Side-chain chemistry of a minibinder against a DUF6475 domain-containing protein

The site considered here, on a DUF6475 domain-containing protein, poses a mixed chemical problem. Its helices present mostly aliphatic and aromatic side chains, while an adjoining loop sets acidic residues beside proline, methionine and phenylalanine. A binder must cover the nonpolar surface while compensating any polar groups that it takes out of water.

The target sequence is: MTENDGNKFKELITAINVTYGEEFTQPQTLLWWNMFKPYPIEAFEQAVYQHMADPDQGMFSPKPANIMKFITGTTKQNEQALEDKAELAWHVIEGEIRRIGSYGSLKMEDKQALAAVQALGGWKHLCGLTTDQMVWAHKEFIAAYQNYERTPAHALPDKLPGRVALENHKAEQSQGLKHITDGIQNYRNRKGIENNG

The starting design, a minibinder of 86 residues, is: SVHLSTTDARFIRVKARNMLATARRNLPGTDLARGLRRFVRKLDAAGSDEELVRFLEDPAELQLFFRLSAEHERERGEYRARAARQ

Backbone model:
């Protein structure tokens, strides 16, 4: 909540009092304000409505825990929905590993999944992992997928290259780029970016 | 002389709707369930928040809400007491 929400909050407390025949003291109202001010006023209002609609507890004047249950439950539901979306995307990726492997390029409607695979090191890298490494990659994919949730679609990849696409690109560039490749390595060595131990 | 905000009136309507839904489930066919149905129908007939407030600012209607609420709470208390003894 922001400082501009104080009047709305008092209005909601008054409506609770009227609805349940209660009278919150000023200390009780202040206690509730301090407990709920970390959350948006809309989340608090919705949680009060959810309490009033609760078939078991809605007849009783709410305690802070009754309202907090709905605030934290709604936040947890949103987080669970994003995690479920990420798990579904991972299952599609597992199927593509079996179907096309590292030789074909990965193409999916879910560009957020493509971005997550790219963040892990790309399609060829992912396909080359051992069974034990794949368990770790699964966990890293779920985290990376969620990090891209707010990224605009135009900033996300539409496919990831496999071995065939990478070899075709390499063949097209092989003669002209050897000197550039050597220069990049020499630059990195001078800067001490890599330890040559 | 009670003055209700639109928020007060909306909260009362939500609570009344919940009491009706609960009574239909747990106390079907009772005078309480029928009384709640009639009261909620009047609340739902309001075409605006201002109409809802005017309806509930009638002392008779607001008093009816509190009587239905108290009766519903008593019936739920008795229901809970029977369930706890099982």
């Amino acid at each position: 909540m922001t400082e501009n929400d104080g009047n709305k909050f008092k209005e909601l407390i008054t409506a609770i009092n009227v609805t349940y025949g209660e009278e919150f003291t000023q200390p009780q109202t202040l206690l509730w304000w301090n407990m709920f001010k970390p959350y948006p006023i809309e989340a608090f209002e919705q949680a009060v409505y959810q309490h009033m609609a609760d078939p078991d507890q809605g007849m009783f004047s709410p305690k802070p825990a009754n309202i907090m249950k709905f605030i934290t439950g709604t936040t947890k539901q949103n987080e669970q929905a994003l995690e479920d979306k990420a798990e579904l995307a991972w299952h599609v990726i597992e199927g593509e590993i079996r179907r096309i492997g590292s030789y074909g390029s990965l193409k999916m409607e879910d560009k957020q999944a493509l971005a997550a695979v790219q963040a892990l090191g790309g399609w060829k890298h992912l396909c080359g992992l051992t069974t034990d490494q794949m368990v770790w990659a699964h966990k890293e994919f779920i985290a990376a997928y969620q990090n891209y949730e707010r990224t605009p679609a135009h900033a996300l990849p539409d496919k990831l290259p496999g071995r065939v696409a990478l070899e075709n690109h390499k063949a097209e560039q092989s003669q002209g780029l050897k000197h550039i490749t050597d220069g990049i390595q020499n630059y990195r060595n001078r800067k001490g970016i890599e330890n040559n131990g | 002389s009670v003055h209700l905000s639109t928020t007060d009136a909306r909260f009362i309507r939500v609570k009344a709707r919940n009491m009706l839904a609960t009574a239909r489930r747990n106390l079907p066919g009772t005078d309480l369930a029928r009384g709640l149905r009639r009261f909620v129908r009047k609340l739902d007939a309001a075409g605006s928040d201002e109409e809802l407030v005017r309806f509930l600012e009638d002392p008779a209607e607001l008093q009816l809400f509190f009587r239905l609420s108290a009766e519903h709470e008593r019936e739920r208390g008795e229901y809970r007491a029977r369930a706890a003894r099982q």

All structures and changes in binding described here come from computation, not from measurement. Every edit is made in the binder, and each mutant is built on and compared with the working design, meaning the best design up to that point.

The first mutant carries Lys15→Gln, and the modelled interaction gets weaker. Lys15, in the binder's first helix, lies against target Thr19, Tyr20 and Met59. The mutant cannot be placed reliably on the target, so its contacts are unknown, but glutamine may lack the reach or the charge that suits this position. Lysine stays.

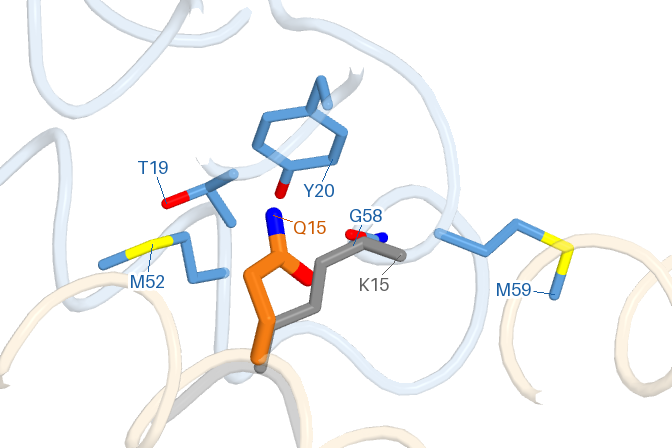
Lys15→Gln overlaid on the earlier pose near target Thr19, Tyr20 and Met59, with the old side chain in gray, the new one in orange and target residues in blue. In every panel, a dashed line is a polar contact in that particular model; the description keeps to bonds found in a majority of the models.

With His3→Ser + Phe11→Met, the modelled interface deteriorates. Binder His3 is a loop residue with no lasting contact, whereas Phe11, in the first helix, nestles among target Leu12, Ala15, Ile16, Val48, Tyr49 and Met52. No dependable pose emerges for the mutant. A flexible methionine probably fills this hydrophobic patch less well than a ring, although the paired edits cannot be separated. Neither is kept.

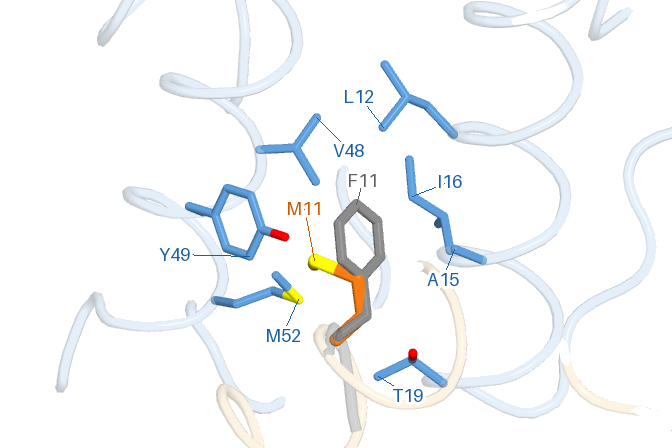
Phe11→Met overlaid on the earlier pose among target Leu12, Ile16, Val48, Tyr49 and Met52.

Phe65→Ser weakens the modelled interaction. From the binder's fourth helix, Phe65 rests on target Thr19. The mutant's position on the target is uncertain, but serine is presumably too short to cover the threonine, and the edit is dropped.

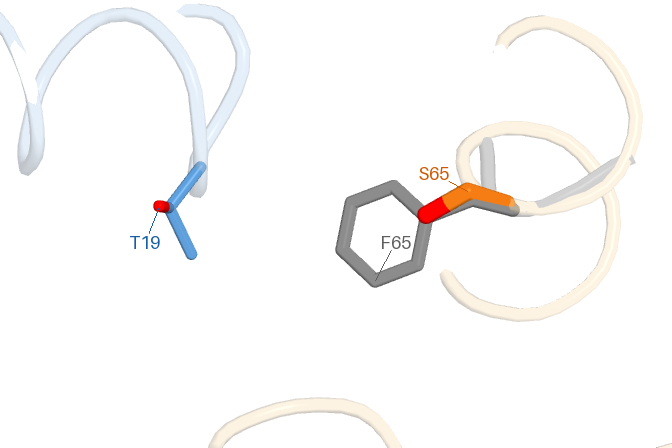
Phe65→Ser overlaid on the earlier pose beside target Thr19.

After Glu73→Phe, the modelled interface deteriorates. Glu73, also in the binder's fourth helix, lies along target Met59 and Phe60, neighbours that might seem to invite an aromatic ring. The mutant yields no trustworthy pose, however, and the old contacts do not explain the loss. Glutamate is retained.

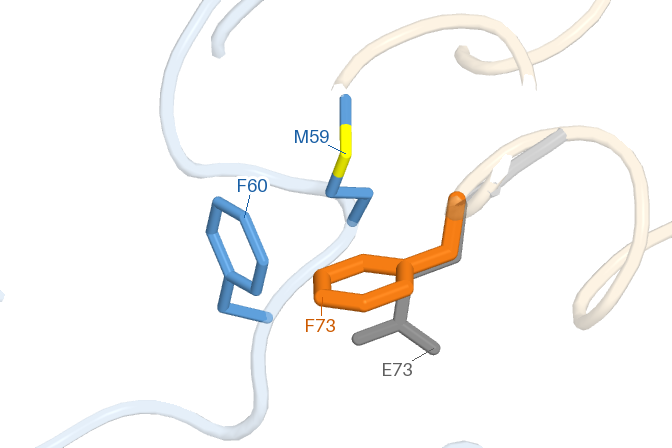
Glu73→Phe overlaid on the earlier pose beside target Met59 and Phe60.

The next mutant, Ile12→Leu, has a weaker modelled interaction. Binder Ile12, in the first helix, only grazes target Val18 and Thr19, and the leucine mutant cannot be positioned with confidence. The two isomers differ in branching, which may matter here, but such light contact offers no firm explanation. Isoleucine stays.

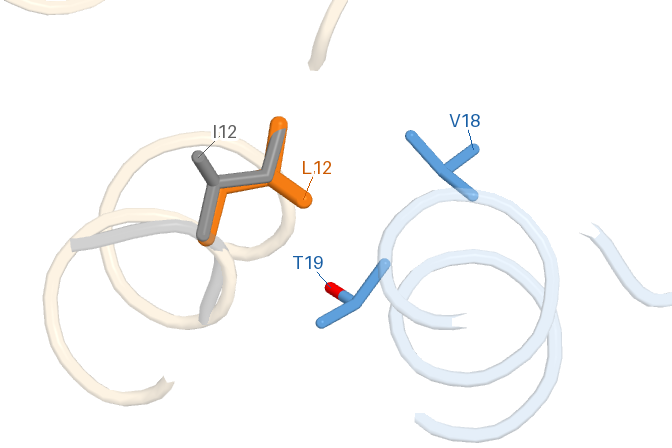
Ile12→Leu overlaid on the earlier pose near target Val18 and Thr19.

Asp8→Val + Thr22→Ile leaves the modelled interface about as it was. Both positions lie in the binder's first helix. Val8 keeps the aspartate's packing against target Ala15 and Val18 but loses its hydrogen bond to the Ala15 backbone, while Ile22 exchanges a faint touch on target Pro55 for contact with Met59. Elsewhere, binder Ser5 and Thr7 gain hydrogen bonds to target Glu11 and Lys8 respectively, and the losses include the salt bridge from binder Arg76 to target Asp56. These changes appear to cancel, and the pair is not adopted.

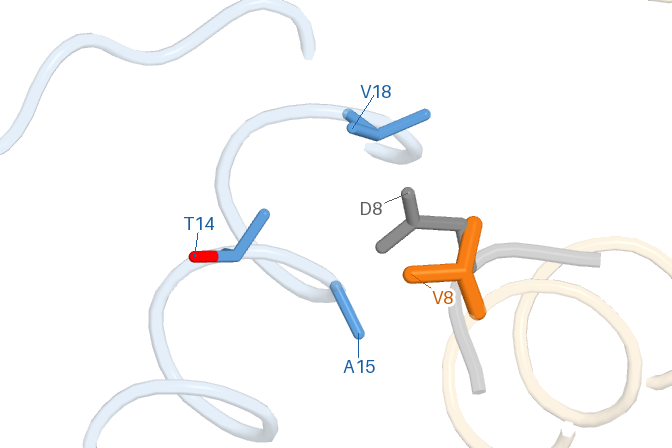
Asp8→Val beside target Thr14, Ala15 and Val18.

With Phe65→Tyr, the modelled interaction gets much stronger. Where the binder's phenylalanine simply leans on target Thr19, tyrosine forms a hydrogen bond to that residue's backbone. Serine also offers a hydroxyl yet fares poorly here, so the benefit probably depends on a rigid ring holding the group far enough out to meet the target's main chain. Tyr65 enters the working design.

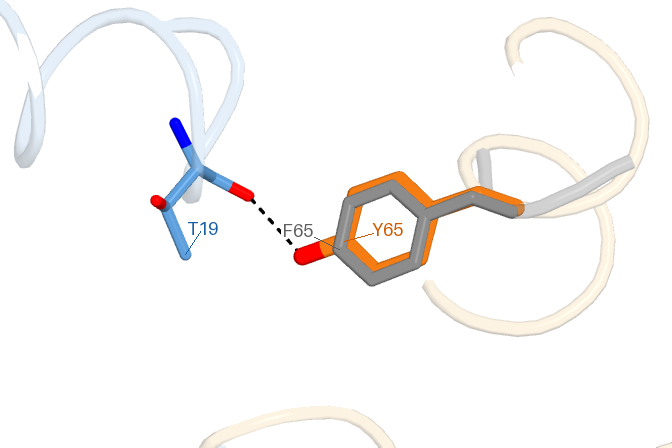
Phe65→Tyr beside target Thr19.

Phe66→Tyr + Glu73→Lys improves the modelled interface. In the binder's fourth helix, Phe66 only brushes target Val18, Thr19 and Gly21, whereas Tyr66 hydrogen-bonds to the Val18 backbone. Binder Glu73 by now touches only target Phe60, and Lys73 spans both Met59 and Phe60, with a charge that may better suit this acidic loop. In addition, binder Tyr65 settles against target Thr19, and binder Arg76 gains a hydrogen bond to the backbone of target Pro55. Neither edit can be credited alone, and both are carried forward.

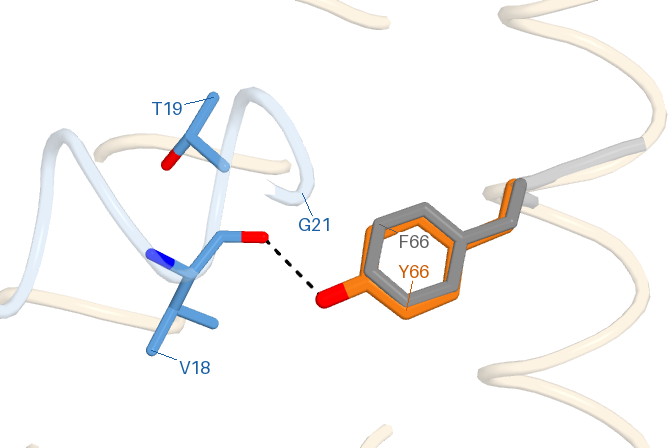
Phe66→Tyr near target Val18, Thr19 and Gly21.

In the mutant Phe11→Ile + Tyr65→Leu, the modelled interface deteriorates sharply. Binder Phe11 covers the hydrophobic patch, now including target Thr19, and binder Tyr65 both touches that threonine and bonds to its backbone. The mutant has no reliable pose. Isoleucine offers less surface than phenylalanine and leucine has no hydroxyl, so either edit or both could be responsible. Both rings are retained.

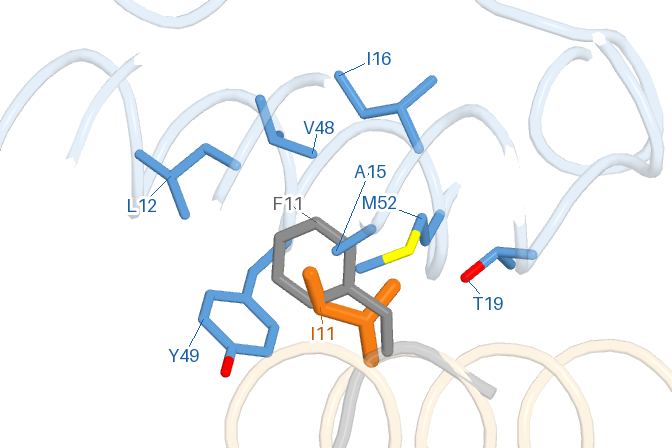
Phe11→Ile overlaid on the earlier pose among target Leu12, Ile16, Thr19, Tyr49 and Met52.

Lys15→His makes the modelled interaction weaker. Histidine keeps contact with target Thr19 and Tyr20 and adds a hydrogen bond to the Gly58 backbone, but it no longer meets Met59. Binder Phe11 and Ile12 also lose contact with target Thr19, and binder Asn18 loses its bond to the backbone of target Asp54. The new hydrogen bond seems not to repay this disturbance, so lysine remains.

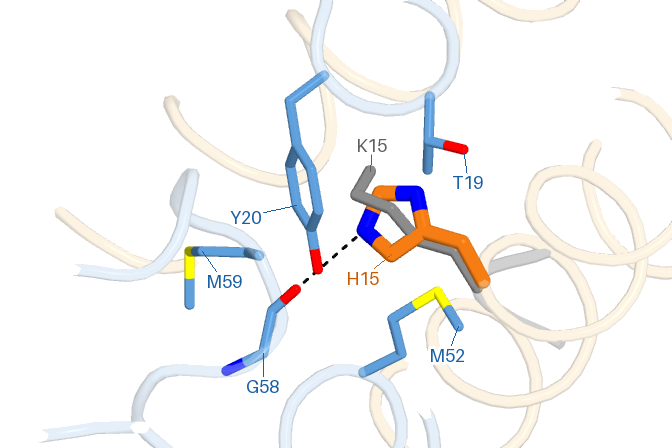
Lys15→His among target Thr19, Tyr20, Gly58 and Met59.

With Asp8→Ala, the modelled interaction is essentially unchanged. Alanine still sits against target Ala15 and Val18, though without the hydrogen bond to the Ala15 backbone, while binder Arg10 and His72 pick up contacts with target Tyr49 and Met59 respectively. Together with the earlier valine mutant, this suggests that the aspartate's bond is dispensable. The working design keeps Asp8.

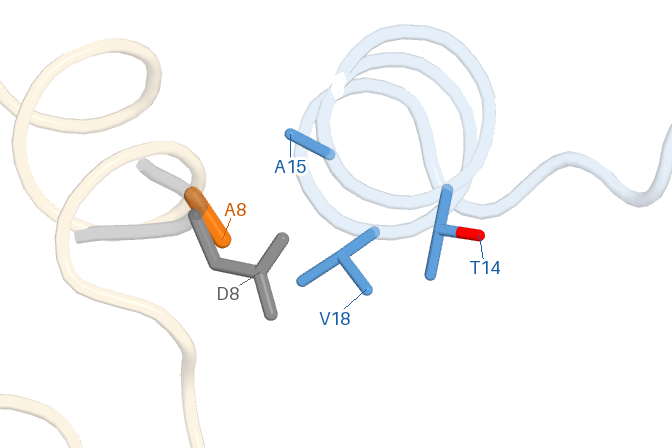
Asp8→Ala beside target Thr14, Ala15 and Val18.

Lys15→Trp gives a much weaker modelled interaction. The indole touches target Thr19, Met52, Gly58 and Met59 but gives up the lysine's contact with Tyr20. As with histidine, binder Phe11 and Ile12 come away from target Thr19, and here binder Thr22 also leaves target Pro55. A bulky ring may wedge the first helix out of place. Since glutamine also falls short, lysine's combination of length, flexibility and charge probably matters, and it is kept.

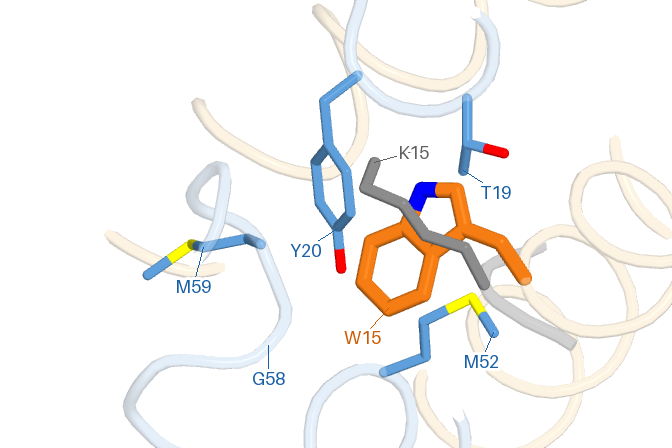
Lys15→Trp among target Thr19, Tyr20, Met52, Gly58 and Met59.

When Arg76→Met is introduced, the modelled interface improves. Arg76, in the binder's fourth helix, forms a salt bridge with target Asp56, bonds to the Pro55 backbone and lies against Met59. Methionine keeps only the Met59 contact. However, binder Arg80 takes over the bond to target Pro55 and rests on Asp56, while binder His72 replaces Lys73 against target Met59. A nonpolar side chain may fit better beside the target's methionine while leaving the loop's polar groups to a neighbouring arginine. Met76 joins the working design.

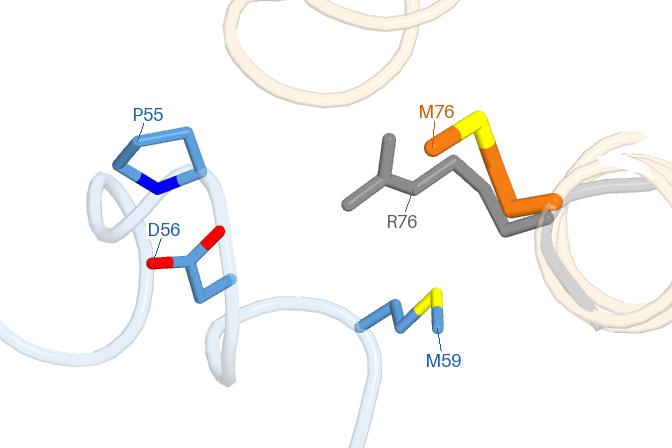
Arg76→Met near target Pro55, Asp56 and Met59.

Ser5→Gln makes no appreciable difference to the modelled interface. Binder Ser5, in a loop, scarcely reaches target Glu11, whereas glutamine lies against it and hydrogen-bonds to its backbone. The cost of ordering a flexible side chain on a loop may offset that gain, and the edit is not taken up.

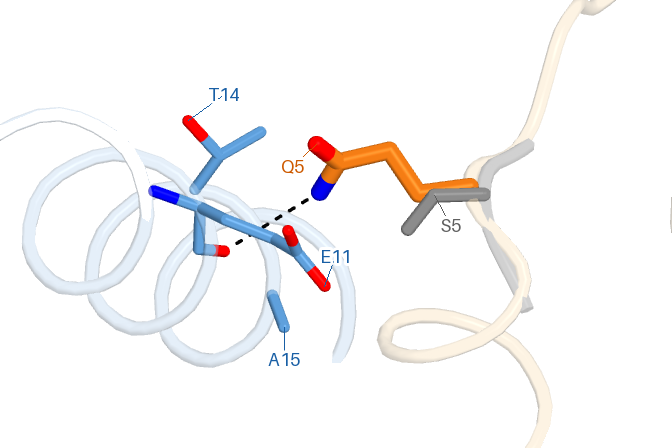
Ser5→Gln near target Glu11, Thr14 and Ala15, with the old binder overlaid on the new pose.

For Val14→Tyr, the modelled interaction stays about level. Valine, in the binder's first helix, contacts target Tyr49 and Met52, and tyrosine extends this to Ala53, while binder Lys73 regains target Met59. In exchange, binder Phe11 loses target Thr19, binder Lys15 loses target Met59, and binder Asn18 loses its bond to the backbone of target Met52. The larger residue seems only to redistribute contact, and valine stays.

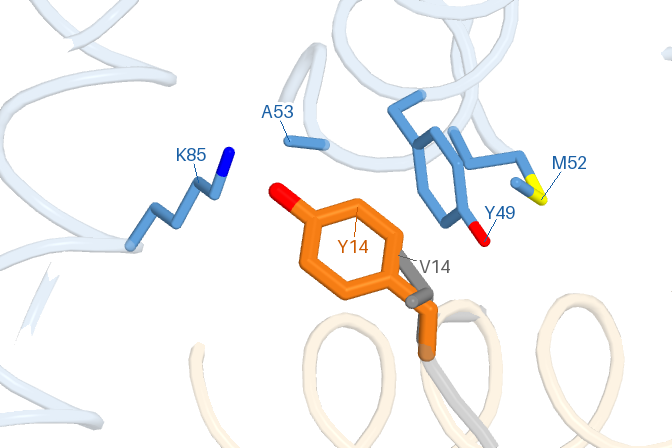
Val14→Tyr near target Tyr49, Met52 and Ala53, with the old binder overlaid on the new pose.

Arg10→Phe + Thr22→Leu causes the modelled interface to deteriorate. Locally, little changes in the binder's first helix: position 10 still skims target Tyr49, and position 22 still rests on target Pro55. Farther off, binder Asn18 loses its bond to the backbone of target Asp54, and binder His72 parts from target Met59. These indirect losses may account for the result, but they cannot be assigned to either edit. The pair is set aside.

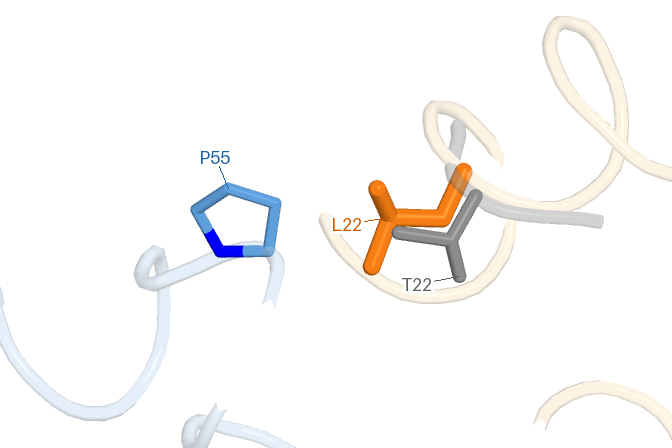
Thr22→Leu beside target Pro55.

With Leu4→Lys + Phe11→His, the modelled interaction gets far weaker. Binder Leu4, in a loop, has only glancing contact with target Val18, while binder Phe11 occupies the hydrophobic patch. The mutant's placement is unresolved. Burying a smaller, polar imidazole in that patch is the likelier cause, although the lysine may contribute. Neither edit is kept.

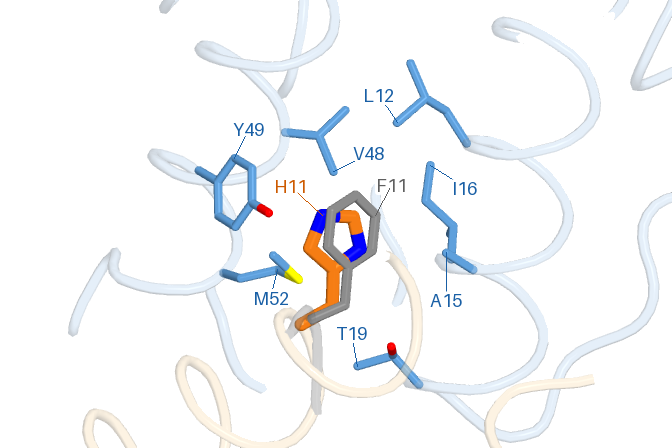
Phe11→His overlaid on the earlier pose among target Leu12, Ile16, Val48, Tyr49 and Met52.

The best design overall carries Phe65→Tyr + Phe66→Tyr + Glu73→Lys + Arg76→Met. Its modelled interface is greatly improved over that of the starting design and is predicted with confidence.

Its sequence is: SVHLSTTDARFIRVKARNMLATARRNLPGTDLARGLRRFVRKLDAAGSDEELVRFLEDPAELQLYYRLSAEHKREMGEYRARAARQ

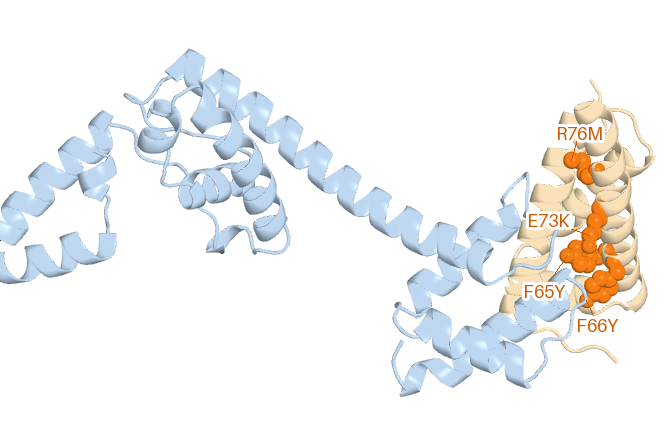
The whole final complex, with the target in pale blue, the binder in pale orange and the side chains that differ from the start as orange spheres.

The predictions favor a binder that combines hydrophobic packing with hydrogen bonds to the target's backbone. On the binder's first helix, this means phenylalanine at position 11, covering the patch around target Leu12, Ile16, Val48, Tyr49 and Met52, although its replacements are tested only alongside other edits. It also means a slender lysine at position 15, lying across target Thr19, Tyr20 and Met59, and isoleucine rather than leucine at position 12. Binder Asn18, never itself edited, supplies bonds to the backbone of target Met52 and Asp54.

On the binder's fourth helix, the clearest predicted preference is for tyrosine at position 65, whose hydroxyl reaches the backbone of target Thr19. Binder Tyr66 and Lys73 are favored as a pair, the former bonding to the backbone of target Val18 and the latter lying on target Phe60. Methionine at position 76 suits target Met59, with binder Arg80 engaging target Pro55 and Asp56.

The predictions disfavor smaller or polar replacements for binder Phe11, rings or glutamine at position 15, loss of the ring at position 65, and phenylalanine at position 73. Binder positions 5, 8 and 14 accept the edits tried without benefit. An added contact appears to be worth little on this target when it displaces those that neighbouring side chains already make.